# Edits to a minibinder against a histidine kinase/HSP90-like ATPase domain

The binder covers a surface of β-strands and adjoining loops, where small nonpolar side chains lie among charged ones. The target is a histidine kinase/HSP90-like ATPase domain-containing protein from Bdellovibrionota.

Target sequence: MTANELYEECFAQVWPRLKSLFAEKEVVINLAYGKGHDRAVDADLALVHRVMEIVFRCALTQTLRGTEIKLVVGSIDSNFALSIRDHGPGMEEHQYDELYSAQKLRELGVSCKLKSNKFSDFPQDHGTSVRIVFN

Starting minibinder, 71 residues: MIVKTDPDLNDLFEFLYLYLGLSYPPPKGKSWLDEEENTLYIIDDDGKEHKFKIVSKKEVEEGIIEYILDD

Backbone model:
Amino acid sequence: MTANELYEECFAQVWPRLKSLFAEKEVVINLAYGKGHDRAVDADLALVHRVMEIVFRCALTQTLRGTEIKLVVGSIDSNFALSIRDHGPGMEEHQYDELYSAQKLRELGVSCKLKSNKFSDFPQDHGTSVRIVFN
Amino acid sequence: MIVKTDPDLNDLFEFLYLYLGLSYPPPKGKSWLDEEENTLYIIDDDGKEHKFKIVSKKEVEEGIIEYILDD
């Protein structure tokens, strides 16, 4: 199973629960396929489902109404990887673990890196980015 | 790499920064398009150069450009 096939299978299972919430907030997901998207990956589909729902819900909660969420999927060294960016107010570093459940993700065996731009510092380019690699 | 964006190159660069795990917006002078090579360049925080050659660029819907990039 390639990284893009894995993404599409997981998305098909997650999206029905989220579709109306995204529509209500007027938020769209704009997907890009990064390097390794057409390469075989070894990943637990149930884990990817769970993580995808967590990060989509967090991004939707954080992002402003009417904005676009950017999503990149691919692979790094045969590991499935995704990166997601919202256009929300941003957060302080001490909030990272609480809002994106980074401790829970680490307990599930995924790597999580987060960068955030607060609105007060970046009025045009605020938001939070999360990169997840499934080891 | 396959990206569908609006015609604004900043939207494409935002995707590339997200892909590379770099902070956006970039410092000045750290990203540009070389029109002769048809290649997007990004200099990361460690000074490493990332190149993304535009292999294909076509409008697939009104106002939506599909880029195929080679990195």

The binder's first strand pairs with the target at Y33, its first helix crosses target K70, V72 and R85, and the following loop reaches target N117, F122 and D125. All structures and binding outcomes are computed rather than measured. Each design is made from the best design so far, initially the starting sequence.

## K4L

The binder carrying K4L is predicted to bind far less well than the starting design. K4, in the first strand, has a backbone hydrogen bond with target N30. The variant cannot be placed reliably on the target, so its contacts offer no explanation.

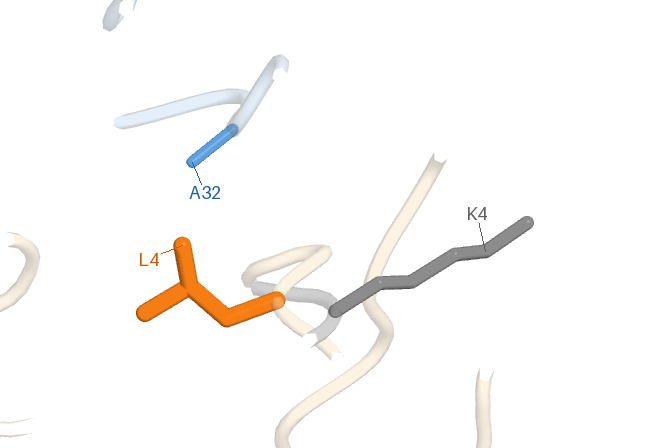
K4L near target A32, with the old side chain gray, the new one orange and target residues blue. Throughout, dashed lines are the polar contacts of just the one model drawn; only those that persist from model to model count as bonds in the text.

## L18F+Y24V

L18F+Y24V versus the best design so far gives a large predicted disadvantage to the variant. Binder L18 nestles among target K70, V72, S83, I84 and R85, while loop residue Y24 meets target N117 and D125. No dependable complex emerges. Phenylalanine may crowd its site, but either edit could be responsible.

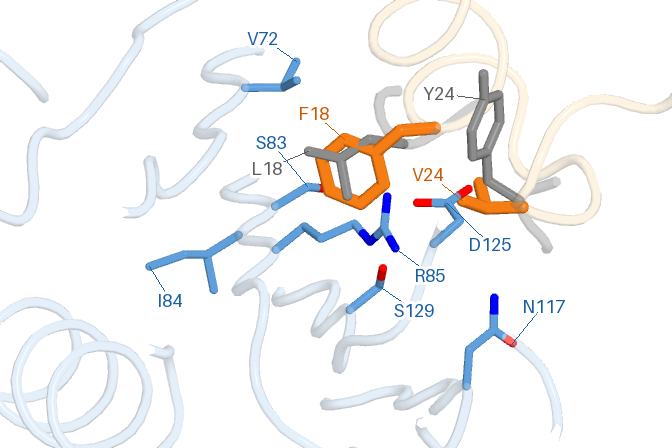
L18F+Y24V with target V72, S83, I84, R85, N117 and D125.

## Y24F

Bearing Y24F, the binder has about the same predicted binding strength. Either loop residue rests against target D125 and makes a backbone hydrogen bond with target N117, suggesting that the hydroxyl is dispensable. The edit is not kept.

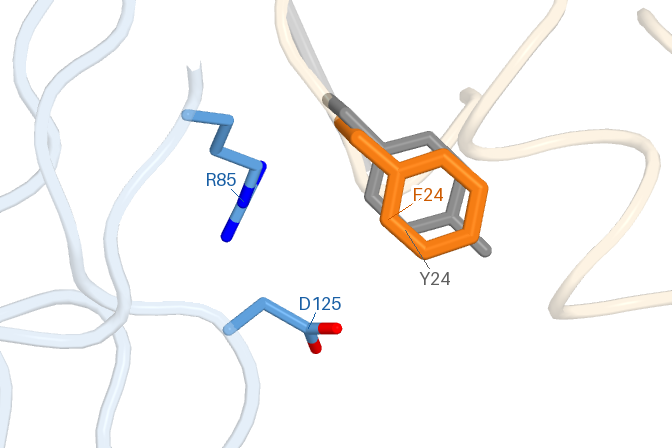
Y24F with target R85 and D125.

## D11S

The D11S design roughly matches the best design so far in computed binding and is set aside. In the helix, D11 forms a salt bridge with target K70 but sits near the like-charged target E68. Serine only grazes the lysine, so lost attraction and relieved repulsion may cancel.

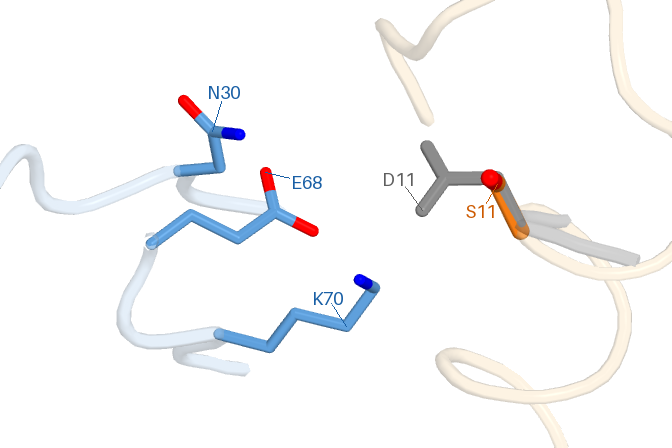
D11S with target N30, E68 and K70.

## D11N+S23A

Against the best design so far, D11N+S23A has the predicted advantage, and both edits are carried forward. Binder N11 lies against target K70 and hydrogen-bonds to it, plausibly preserving a partner without repelling target E68. In the loop, A23 brushes target K115, as serine does, and also N117. Binder L18 gains contact with target L71, and binder Y24 a backbone hydrogen bond with target R85. Neither edit can be credited alone.

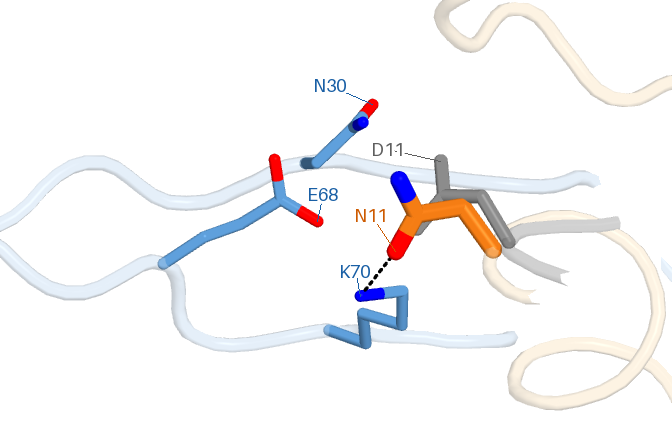
D11N with target N30, E68 and K70.

## E14Q

With E14Q, modelled binding is essentially unchanged, and E14 stays. This helix glutamate forms salt bridges with target K70 and R85 and a hydrogen bond with H87, but lies near the target's acidic D125. Glutamine touches and hydrogen-bonds to target K70 alone. Removing the repulsion may offset the lost bridges.

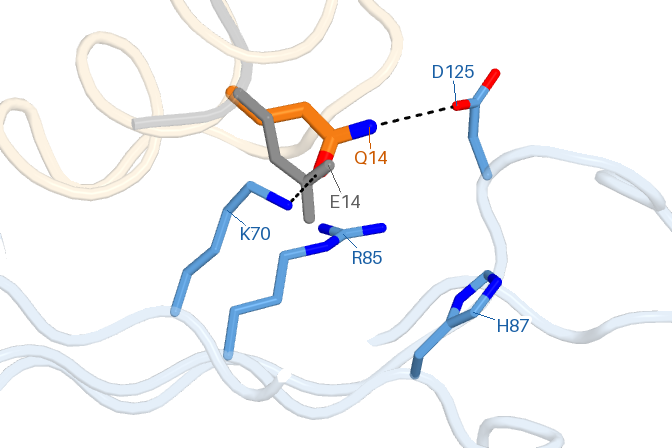
E14Q with target K70, R85, H87 and D125.

## E14D

The binder carrying E14D underperforms the best design so far in predicted binding. Aspartate touches target K70 and has a backbone hydrogen bond with target R85, but both salt bridges disappear, as does binder N11's hold on the lysine. Since glutamine is tolerated, reach seems to matter more than charge.

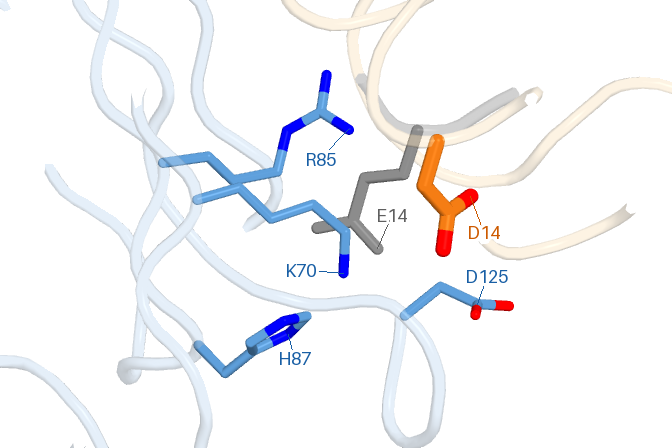
E14D with target K70, R85, H87 and D125.

## I2F

Between I2F and the best design so far, the computed advantage goes to the latter. The strand keeps its backbone pairing with target Y33, and the ring adds contacts with target Y33 and H37, while binder N11 loses its packing against target K70. These changes do not clearly explain the decline.

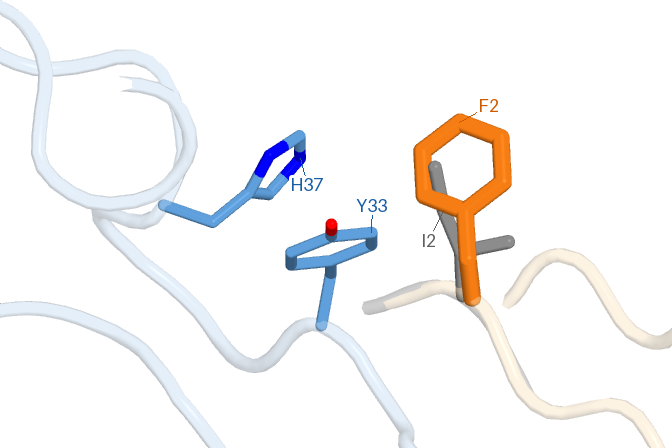
I2F with target Y33 and H37.

## Y19A

Bearing Y19A, the binder is predicted to bind more strongly, and the edit is kept. The helix tyrosine lies against target G34, K35 and V72, whereas alanine touches only V72. A small side chain may let the helix settle more comfortably beside the target's loop.

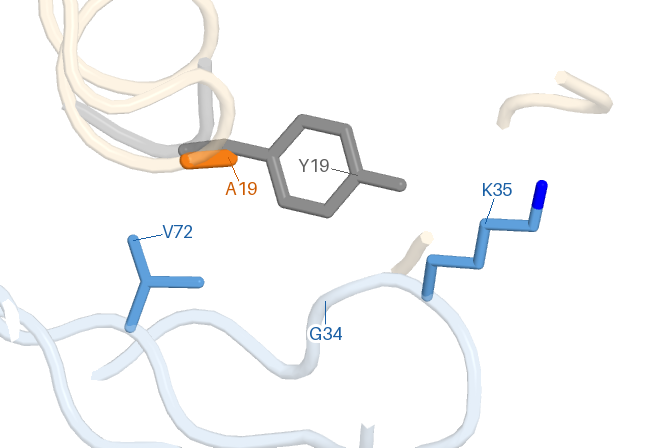
Y19A with target G34, K35 and V72.

## F13L

The F13L design is about level with the best design so far in modelled binding. Neither side chain at this helix position makes lasting contact with the target, consistent with a neutral result. F13 stays.

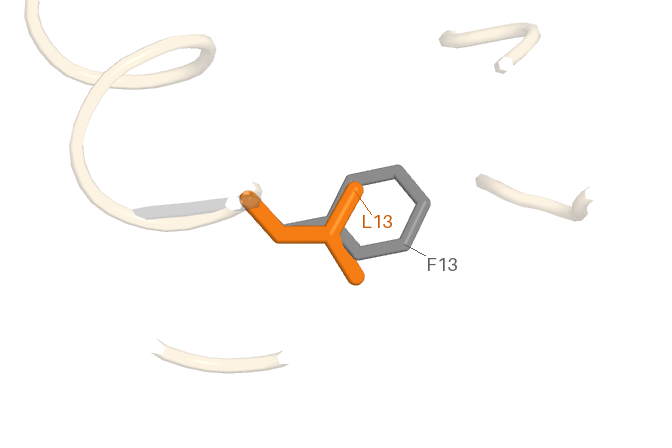
F13L, with no target residue close enough to draw.

## P26S

P26S versus the best design so far gives the predicted advantage to the variant, which is carried forward. Neither loop residue steadily touches the target, but neighbouring P25 gains a backbone hydrogen bond with target N117. Removing one of two consecutive prolines may free the loop to make it.

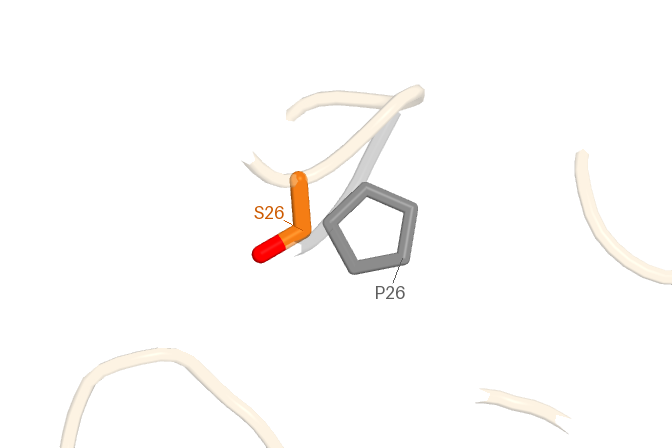
P26S, with no target residue close enough to draw.

## F15D

With F15D, the binder is expected to bind far less strongly. The helix phenylalanine spans target N30, A32 and K70. Aspartate reaches only K70, forming a salt bridge, while binder N11 loses that lysine. A charge pair apparently cannot replace the ring's broad coverage.

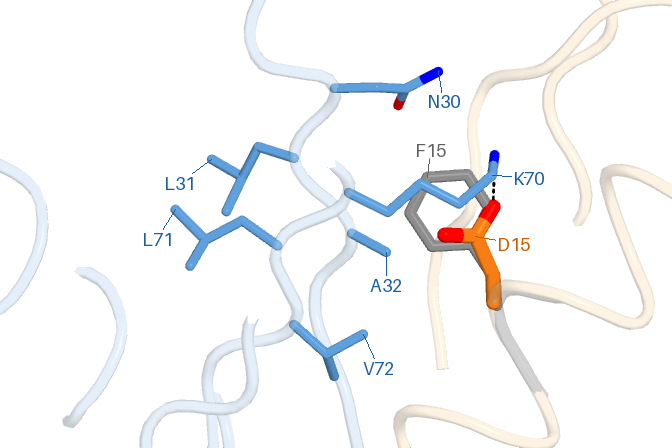
F15D with target N30, A32, K70 and V72.

## V3N

The binder carrying V3N falls far below the best design so far in predicted binding. V3 rests against target A32, and the variant finds no convincing placement. Asparagine is polar and less suited to strands than valine, so it may disturb both this nonpolar contact and the strand.

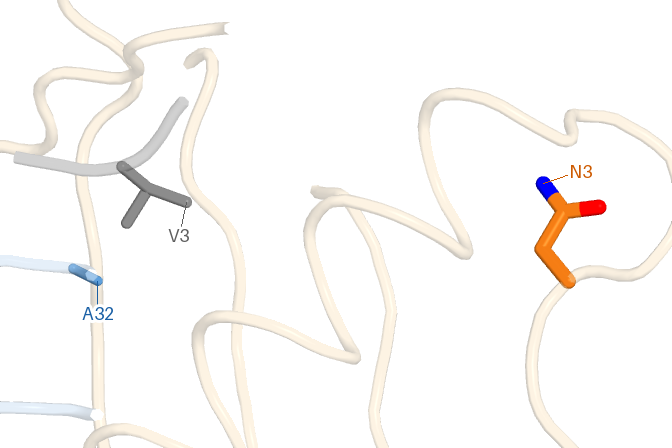
V3N laid onto the earlier design's pose, with target A32.

## L20I

Compared with the best design so far, L20I is at a computed disadvantage. Both helix residues merely skim target R131, but binder Y24 and P25 lose their backbone hydrogen bonds with target N117, and Y24 also that with target R85. A β-branched residue near the helix end may shift the following loop.

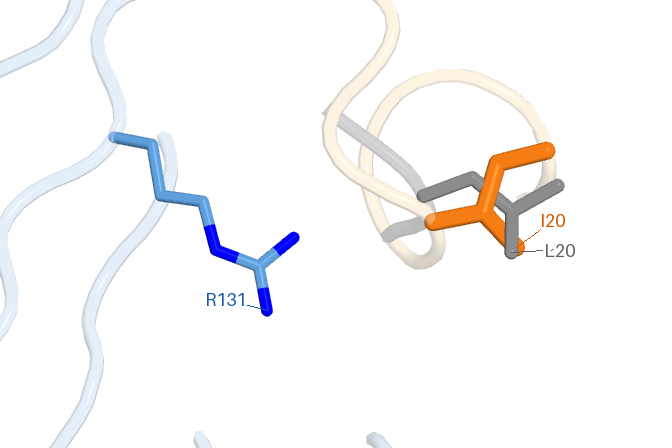
L20I with target R131.

## L18V+G21Q

Bearing L18V+G21Q, the binder is predicted to bind far more weakly. Binder L18 contacts target K70 to V72 and S83 to R85, and loop residue G21 lightly touches target K115 and R131. The variant's placement is uncertain. Valine may underfill the site, or the turn may need glycine; the effects are not separated.

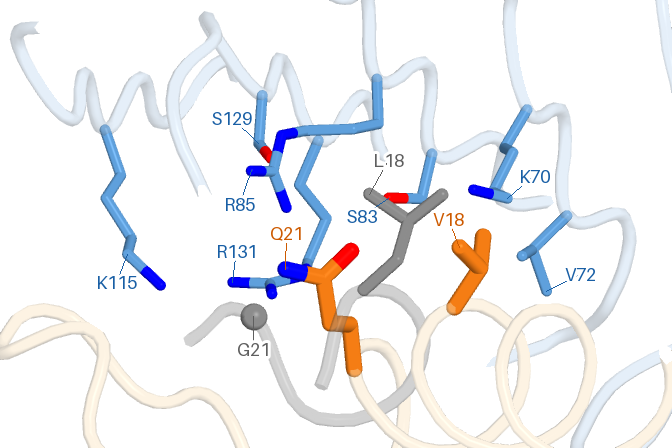
L18V+G21Q with target K70, V72, S83, R85, K115 and R131.

## M1L

The M1L design trails the best design so far in modelled binding. At the start of the strand, methionine lies against target G34 and V72, whereas leucine only brushes target Y33 and G34. The longer, flexible side chain probably reaches the surface better.

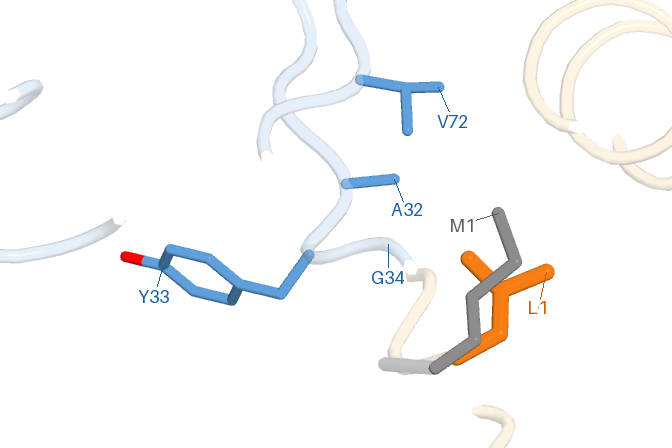
M1L with target A32, Y33, G34 and V72.

## F15W

Against the best design so far, F15W has the predicted advantage and is kept. Tryptophan retains contacts with target N30, A32 and K70 and adds L31 and V72. Its broader ring appears to outweigh losses elsewhere, including binder M1's contact with target V72 and binder K4's backbone hydrogen bond with target N30.

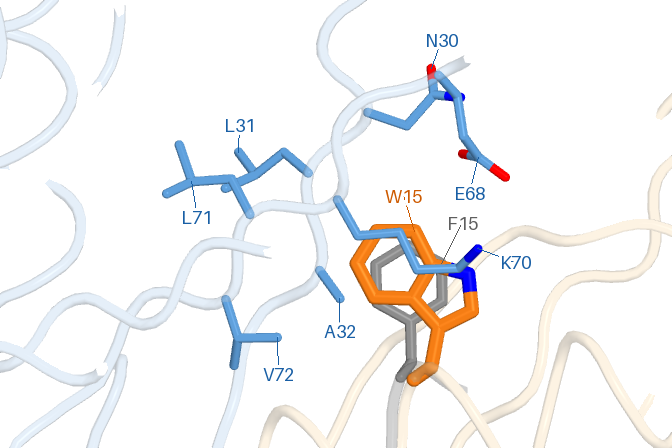
F15W with target N30, L31, A32, K70 and V72.

## W15L

With W15L, computed binding is far weaker. Of tryptophan's target partners, leucine retains only K70, and binder N11 loses its hydrogen bond to that lysine. Hydrophobicity alone seems insufficient without a wide, flat ring.

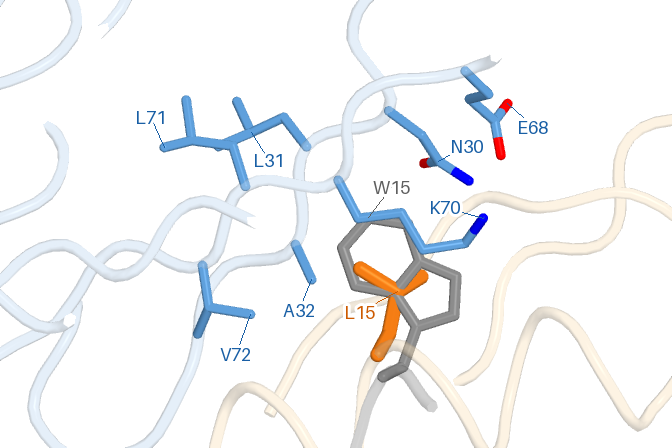
W15L with target N30, L31, A32, K70 and V72.

## W15Y

The binder carrying W15Y underperforms the best design so far in predicted binding. Tyrosine keeps target A32 and K70 but loses N30, L31 and V72. The decline is milder than with leucine, consistent with a smaller aromatic ring providing partial coverage.

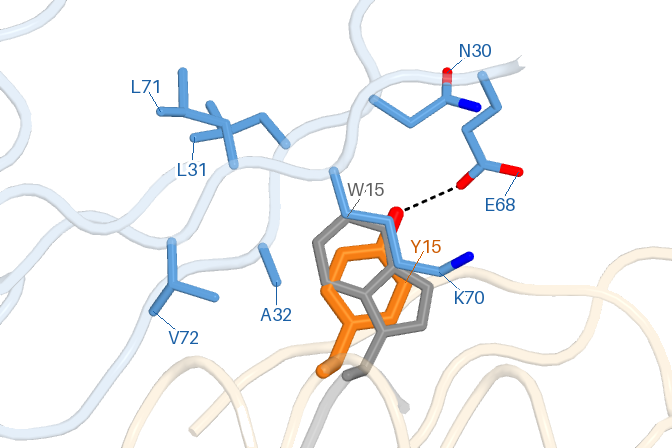
W15Y with target N30, L31, A32, K70 and V72.

## D11N+F15W+Y19A+S23A+P26S

The best design overall combines these edits. It is predicted to bind far better than the start, with a confidently modelled interface.

Final sequence: MIVKTDPDLNNLFEWLYLALGLAYPSPKGKSWLDEEENTLYIIDDDGKEHKFKIVSKKEVEEGIIEYILDD

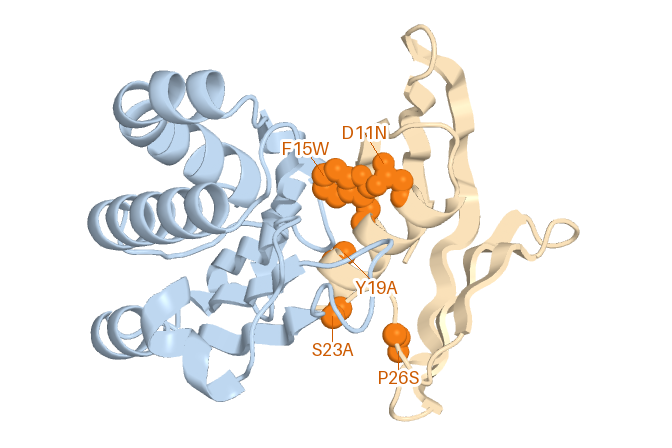
The final complex, with the target pale blue, the binder pale orange and side chains that differ from the start as orange spheres.

## What the target wants from a binder

The predictions favor a helix anchored by binder positions 15 and 18. Position 15 does best with tryptophan, spread across target N30, L31, A32, K70 and V72; smaller rings do less well, and leucine or aspartate far worse. Leucine is the safest choice at 18, although its replacements are tested only alongside other edits. Alanine is preferred to tyrosine at 19.

Near target K70 and R85, the predictions favor the reach of glutamate or glutamine over aspartate at binder position 14, and asparagine at 11 together with alanine at 23.

On either side of the helix, the binder's strand does best retaining M1, I2, V3 and K4, with V3N and K4L especially to be avoided. Its loop accepts tyrosine or phenylalanine at 24 and appears to benefit from backbone hydrogen bonds with target N117. Serine at 26 and leucine rather than isoleucine at 20 seem to support those bonds, despite making little or no contact with the target themselves.